Edits to an antibody Fv modelled against a DUF2098 domain-containing protein

The target is a DUF2098 domain-containing protein from Methanobacteriales.

Target sequence: MDISSQLVLLEGKDVIFKWGEDGRQLEGKITKIHGKHNAFTAEYYDPELDAGAGTLVSFTNVARIDGNLVVFKK

Starting Fv, numbered sequentially along each chain: VH: QVQLPESGPRLVKPSETLSLTCSVSGESISSRRSGWTWIRQHPGKGLEWIGNIYPRGRTFYSPSLKTRLTISIDTSKNQFYLRLNSATAADTAVYYCARLSRESDSKSFFDFGIDVWGQGTTVTVSS VL: DIVMTQSPLSLPVTPGEPASISCRSSQSSDRKQGNPKLDWYLQKPGQSPQLLIYLILLPASGVPDRFSGSGSGTYFTLKISRVEAEDVGVYYCMQRFKRPRTFGQGTKVEIK

The predicted pose of the binder on its target:
């Protein structure tokens, strides 16, 4: 199953984000898949804000997915 | 439909405190679904960010205003406030309150841009 | 502070004509994940600003398909595929990847 299909299955799900194979893990959520833009919205807790933060991630920035673990390219 | 009317004195004398209220309708501030912001627009010029207050009370202020600035919330009145001490003529502007909103159905707030703006209120600082 | 430089500052158009507005940041985002946090606003004559595009790409609710955003690094573009009379006003980009949040100086779009 390709990365985009795996991401669609994770829409609305709690996930663990990891920035690179040796990067830190962060709990978050994939909130919306924007197939038209080949991107998804991720949200996570930002301790600096003491609030949720959101970002838009291109599908091409995802290196691999393993269950609920989403690993980003460095 | 969320509405964000601003209110407060239209004329402020130099050295006095500029105080504005944003009255939120159509959404409860206590729901913690949104953050809130103040933006101003000087006469004939562009937009300037003043500061944010996030749902759990964390504030961030423009460095140029930080020493004079307070943004606060009163959830019981469903209002948030701008207080800018020691006003000068340079503070003359249209002041907007606005919402920092989320796009998703998430129960948590996350900062997704400034999606609802008040109508703006003109404040003149003059002798 | 990050300076956002818009071009052009004035953009006269004929209805039905495409329009393109650029915005350049003096610094890039340090974030490695996802797009730089850059948004576009429109202030129609006599009105408050309204959000058009957020996170470079995403249209705000109710924004017509003729509006699109693109960009990366320090260079960002808003395009209107076919300008309509109601699209006149001043367009602002805003960065929120470093504090303080800063707006571009605005691009006035008006009918020739």
């Amino acid at each position: 199953m390709d990365i985009s299909s795996q991401l669609v299955l994770l829409e609305g799900k709690d996930v663990i984000f990891k920035w690179g194979e040796d990067g830190r893990q962060l709990e978050g959520k994939i909130t919306k898949i924007h197939g038209k833009h080949n991107a998804f919205t991720a949200e996570y807790y930002d301790p600096e804000l003491d609030a949720g933060a959101g970002t838009l991630v291109s599908f091409t920035n995802v290196a691999r997915i393993d269950g609920n673990l989403v690993v980003f390219k460095k | 439909q969320v509405q964000l009317p601003e209110s407060g004195p239209r004329l402020v004398k130099p050295s006095e405190t500029l105080s504005l209220t944003c009255s939120v309708s159509g959404e409860s501030i206590s729901s913690r679904r949104s953050g809130w912001t103040w933006i101003r627009q000087h006469p004939g010029k562009g937009l300037e960010w003043i500061g944010n207050i996030y749902p759990r009370g964390r504030t961030f202020y423009s460095p140029s205003l930080k020493t004079r600035l307070t943004i606060s919330i009163d959830t019981s009145k469903n209002q948030f406030y701008l207080r800018l001490n020691s006003a000068t003529a340079a503070d003359t502007a249209v002041y907007y309150c606005a919402r920092l909103s989320r796009e998703s159905d998430s129960k948590s707030f996350f900062d997704f841009g400034i999606d609802v703006w008040g109508q703006g209120t003109t404040v003149t600082v003059s002798s | 502070d990050i300076v956002m430089t818009q071009s052009p500052l004035s953009l006269p158009v004929t209805p039905g004509e495409p329009a393109s507005i650029s915005c350049r940041s003096s610094q890039s985002s340090d974030r490695k994940q996802g797009n730089p946090k850059l948004d576009w606003y429109l202030q129609k004559p006599g009105q408050s600003p309204q959000l058009l595009i957020y996170l470079i790409l995403l249209p705000a609710s109710g924004v017509p398909d003729r509006f699109s955003g693109s960009g990366s690094g320090t260079y960002f573009t808003l395009k209107i595929s076919r300008v309509e009379a109601e699209d006149v006003g001043v367009y602002y980009c805003m960065q929120r990847f470093k504090r303080p949040r800063t707006f571009g100086q605005g691009t006035k779009v008006e009918i020739k």

All structures and binding effects are computed predictions, and none has been measured.

The first mutant carries VH F109W in CDR-H3. Its predicted affinity is compromised relative to the template, the best design so far, which at this point is the starting Fv. The phenylalanine rests against target A51, whereas the tryptophan loses that contact and only grazes target A53. The larger indole probably cannot settle against the small alanine as the phenyl ring does.

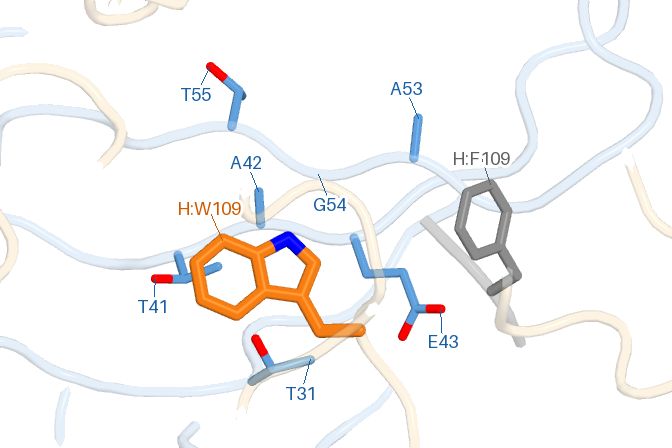
VH F109W near target E43, A53, G54 and T55, with the old binder overlaid on the new pose, the old side chain gray, the new one orange and target residues blue. Dashes in these pictures mark polar contacts in a single prediction; only those that persist from model to model count as bonds in the text.

With VL L58T in CDR-L2, the target is predicted to be engaged far less well than by the template. The leucine lies against target H34 and L56, while the shorter, more polar threonine only skims target K32, H34 and T41. Elsewhere, VH R58 loses its packing with target L49, VH F60 with target E48 and VH F110 with target G54. New contacts from VH F112, VL I56 and VL L57 apparently do not compensate for what looks like a shift across the interface.

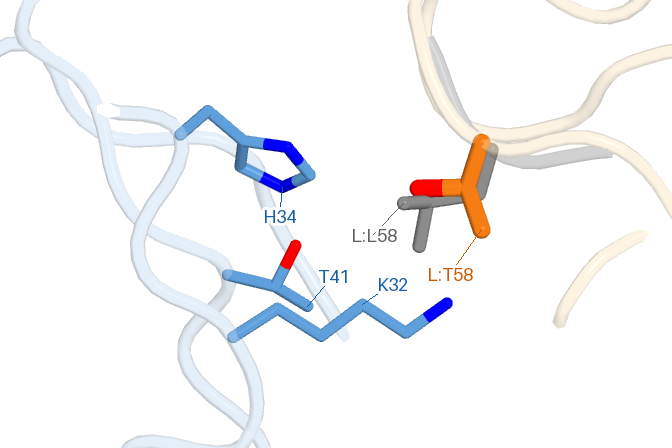
VL L58T beside target K32, H34 and T41, with the old binder overlaid on the new pose.

The VL L58I mutant is expected to bind less tightly than the template. Isoleucine keeps the contacts with target H34 and L56 and adds target H37. VH E103 also gains a hydrogen bond to target T41, while VH F110 leaves target G54. These contacts do not explain the loss, although branching nearer the backbone may suit this site less well than the shape of leucine.

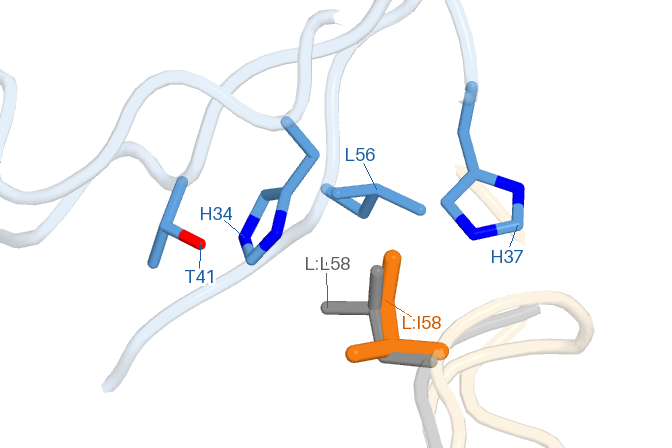
VL L58I with target H34, H37, T41 and L56.

For the neighbouring edit VL L57I, predicted binding is essentially unchanged, and the template is retained. Both isomers lie against target H37 and L56, so either aliphatic shape seems to serve here. The changes at VH E103 and VH F110 match those seen with VL L58I, which suggests that they were not the cause of that mutant's decline.

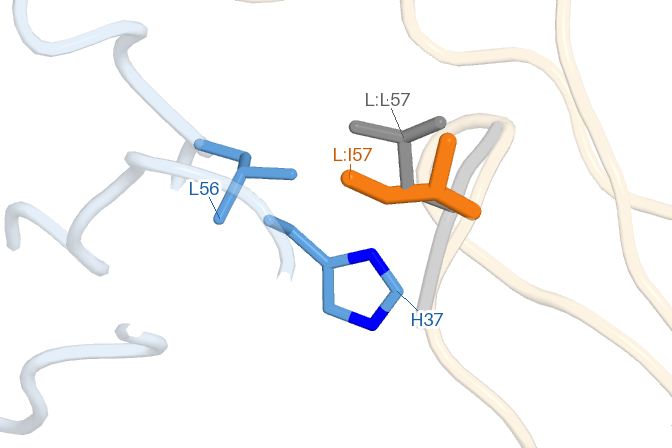
VL L57I with target H37 and L56.

Predicted affinity is also about the same with VL K37V in CDR-L1, and the edit is not adopted. The lysine sits at the fringe of target Y44, G54 and T55, and the valine only brushes target T55. In this template the lysine seems to contribute too little for its charge or length to be missed.

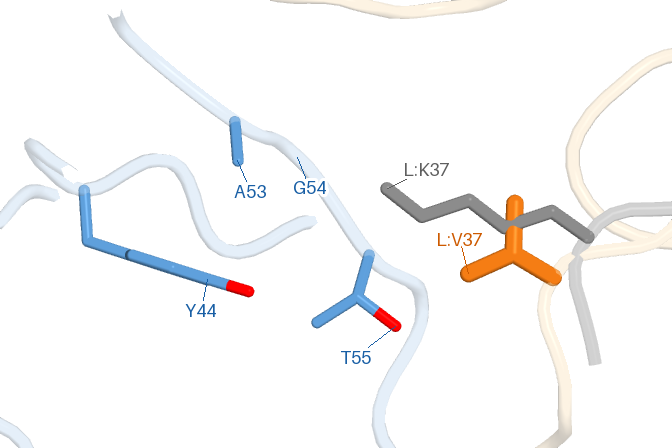
VL K37V with target Y44, A53, G54 and T55.

With VL L55Y in CDR-L2, modelled engagement of the target is poorer than for the template. Tyrosine preserves the leucine's packing with target T55 and L56 and adds a hydrogen bond to the backbone of target G54. However, VL L57 loses contact with target L56. The ring may displace its aliphatic neighbour, at a cost that the new hydrogen bond does not repay.

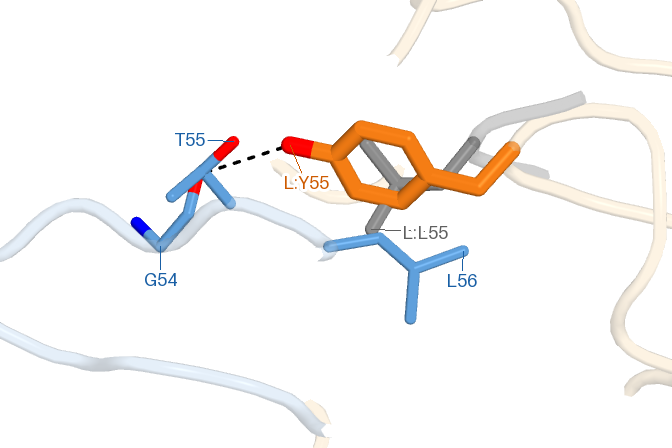
VL L55Y with target G54, T55 and L56.

The VH R58L mutant, edited in CDR-H2, is predicted to bind far less tightly than the template. The arginine hydrogen-bonds to the backbone of target E48 and lies along target L49, in a loop of the target. The mutant cannot be placed reliably, so its contacts are unknown. Leucine could offer nonpolar surface, but it lacks the arginine's reach and side-chain donors, which plausibly help to hold this loop.

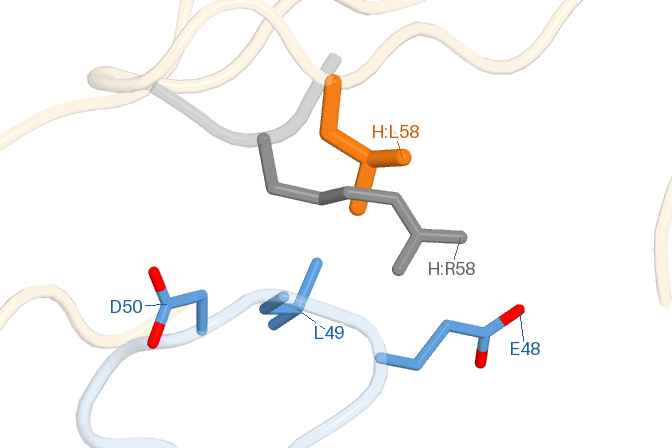
VH R58L with target E48, L49 and D50.

Predicted binding is severely impaired by VL L58G, and again the model gives no dependable complex. Glycine removes the side chain that covered target H34 and L56 and makes the CDR-L2 backbone more flexible. Together with the threonine and isoleucine mutants, this suggests that the starting Fv relies on both the bulk and the shape of this leucine.

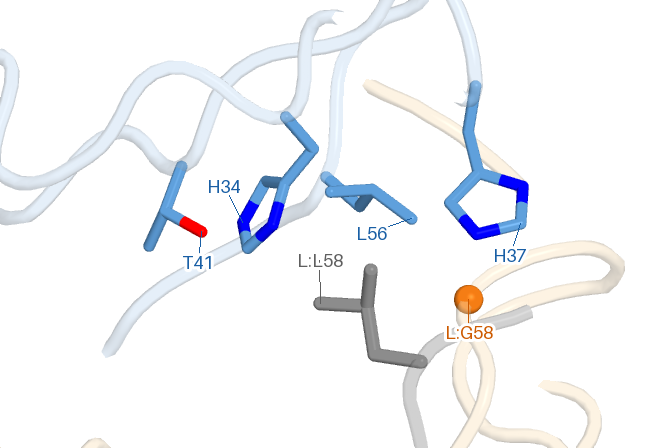
VL L58G with target H34, H37, T41 and L56.

Predicted affinity is heavily compromised by VH R56P in CDR-H2. The arginine lies against target D50 and forms a salt bridge with it, whereas the proline mutant has no trustworthy binding geometry. Proline removes the positive charge and also constrains the backbone, so the lost ion pair, a distorted loop or both could be responsible.

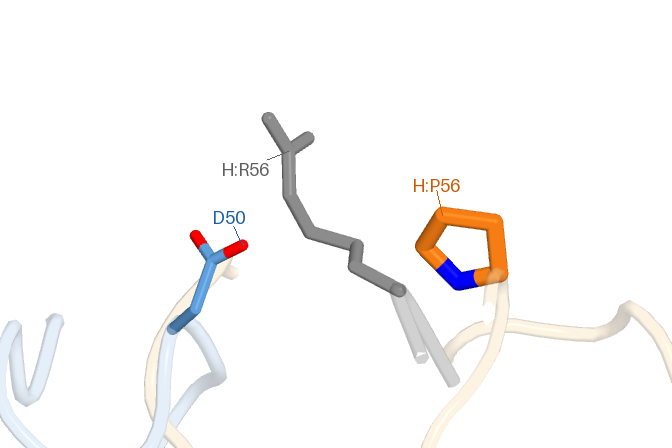
VH R56P beside target D50, with the mutant overlaid on the earlier design's pose.

With VL R99K in CDR-L3, the target is predicted to be engaged about as well as by the template, which stays in place. The arginine's salt bridge with target E48 gives way to a marginal contact from the lysine. This particular pairing therefore appears dispensable, at least while a positive charge remains nearby.

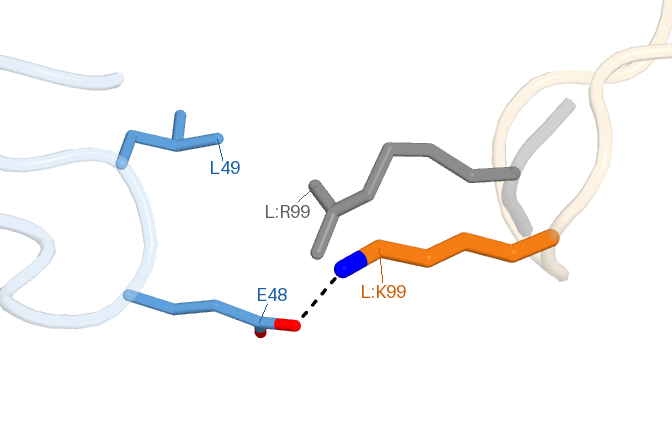
VL R99K with target E48 and L49.

The VH Y54F mutant, edited in CDR-H2, is expected to bind much less tightly than the template. The tyrosine sits against target L49 and A51, and the phenylalanine version yields no reliable complex. Only a hydroxyl is removed, and it has no modelled hydrogen bond to the target, so the contacts do not account for so large an effect.

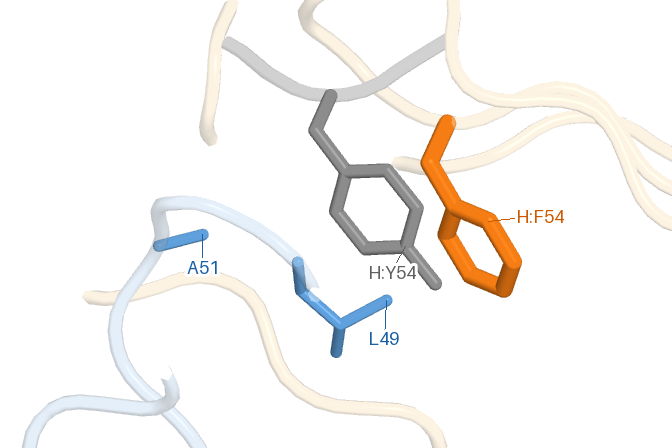
VH Y54F with target L49 and A51.

Predicted binding is improved by VL N35E in CDR-L1, and this mutant becomes the template. Glutamate retains the asparagine's packing and backbone-to-backbone hydrogen bond with target L56, and adds a hydrogen bond to target N61. VL K37 also gains a hydrogen bond to target Y44, while VH F110 loses contact with target G54. The longer side chain probably helps by bringing an acceptor within reach of the target asparagine without disturbing the backbone pairing.

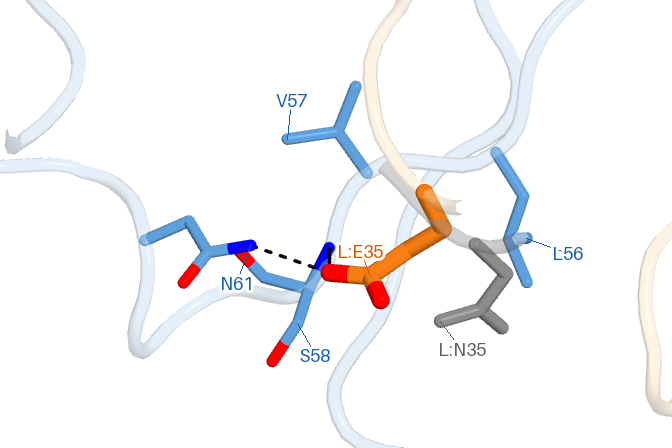
VL N35E with target L56, V57, S58 and N61.

The next mutant returns to VL L58T, now on the template containing VL N35E. Its predicted affinity is roughly unaltered, and the leucine is kept. Threonine again gives up the packing with target H34 and L56, staying at the margin of target H34 and T41. VH R58 and F60 lose the same contacts as before, and VL E35 loses its bond to target N61. Meanwhile, VH F110 meets target Y44, VL L55 meets target G54 and VL I56 meets target L56. The contacts do not clearly explain the milder result, but the cost of this edit evidently depends on the rest of the design.

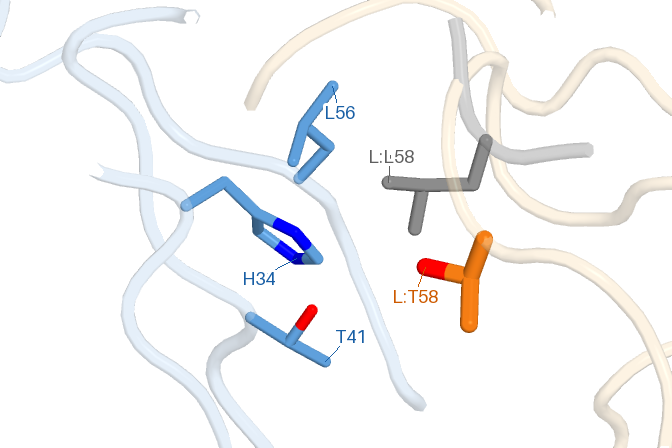
VL L58T with target H34, T41 and L56.

With VL G34F in CDR-L1, the target is predicted to be engaged better than by the template, and the edit is carried forward. The glycine makes only glancing contact with target T55, L56 and V57. Phenylalanine nestles among target W19, L26, Y44, T55, V57 and F72, a largely aromatic and aliphatic patch formed by the strands. Burying a ring against this surface is the likely source of the gain. Nearby, VL R31 comes to rest against target W19, and VL Q33 trades a backbone hydrogen bond with target T55 for a hydrogen bond to target W19. VH D111 also forms a backbone-to-backbone hydrogen bond with target G54.

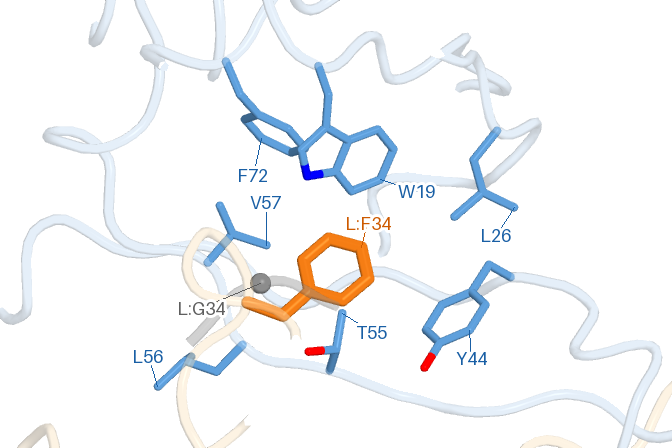
VL G34F with target W19, L26, Y44, T55, L56, V57 and F72.

The VH F110S mutant, edited in CDR-H3, is expected to bind more tightly than the template and replaces it. Serine keeps the phenylalanine's contacts with target E43, G52 and A53 and adds a hydrogen bond to target E43. A small hydroxyl-bearing side chain plausibly suits this carboxylate better than a nonpolar ring does. Elsewhere, VL K32 gains a backbone hydrogen bond to target W19 and VL L58 regains close contact with target L56, while VH F112 loses contact with target E43.

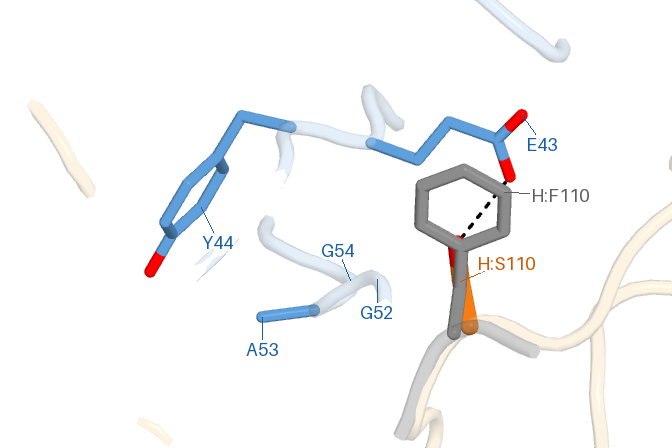
VH F110S with target E43, Y44, G52, A53 and G54.

The best design overall combines VL G34F/N35E with VH F110S. It is predicted to bind far better than the starting Fv, and its interface is modelled with confidence.

Final Fv: VH: QVQLPESGPRLVKPSETLSLTCSVSGESISSRRSGWTWIRQHPGKGLEWIGNIYPRGRTFYSPSLKTRLTISIDTSKNQFYLRLNSATAADTAVYYCARLSRESDSKSFSDFGIDVWGQGTTVTVSS VL: DIVMTQSPLSLPVTPGEPASISCRSSQSSDRKQFEPKLDWYLQKPGQSPQLLIYLILLPASGVPDRFSGSGSGTYFTLKISRVEAEDVGVYYCMQRFKRPRTFGQGTKVEIK

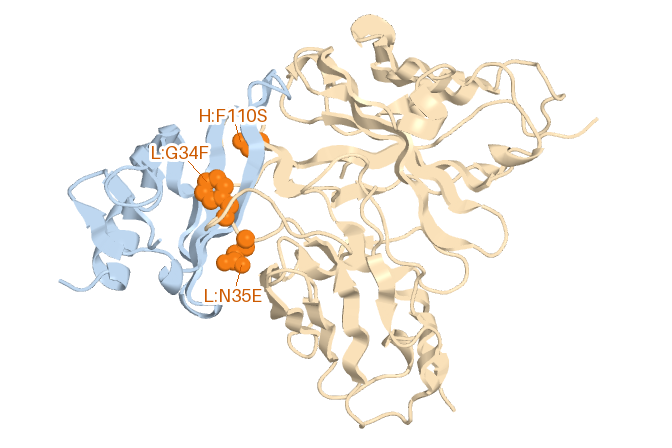
The whole final complex, with the target pale blue, the binder pale orange and the side chains that differ from the start shown as orange spheres.

Taken together, the predictions favor an aromatic ring at VL 34 to cover the patch around target W19, Y44 and F72, and a glutamate at VL 35 that reaches target N61 while its backbone pairs with target L56. At VH 110 they favor a small hydrogen-bond donor facing target E43. Target residues E48 to A51 are best served by retaining VH Y54, R56 and R58 in CDR-H2, along with phenylalanine at VH 109. The surface around target H34, H37 and L56 suits aliphatic side chains, with leucine preferred at VL 55 and VL 58 and either leucine or isoleucine at VL 57.

The predictions argue against larger rings at VH 109 and VL 55, against phenylalanine at VH 54, proline at VH 56 and leucine at VH 58, and against glycine or isoleucine at VL 58. Threonine at VL 58 is tolerated only alongside VL N35E and brings no gain. VL R99K and VL K37V are neutral in the starting Fv, but VL K37 hydrogen-bonds to target Y44 and the backbone of target G54 in the final model, so its tolerance may not carry over.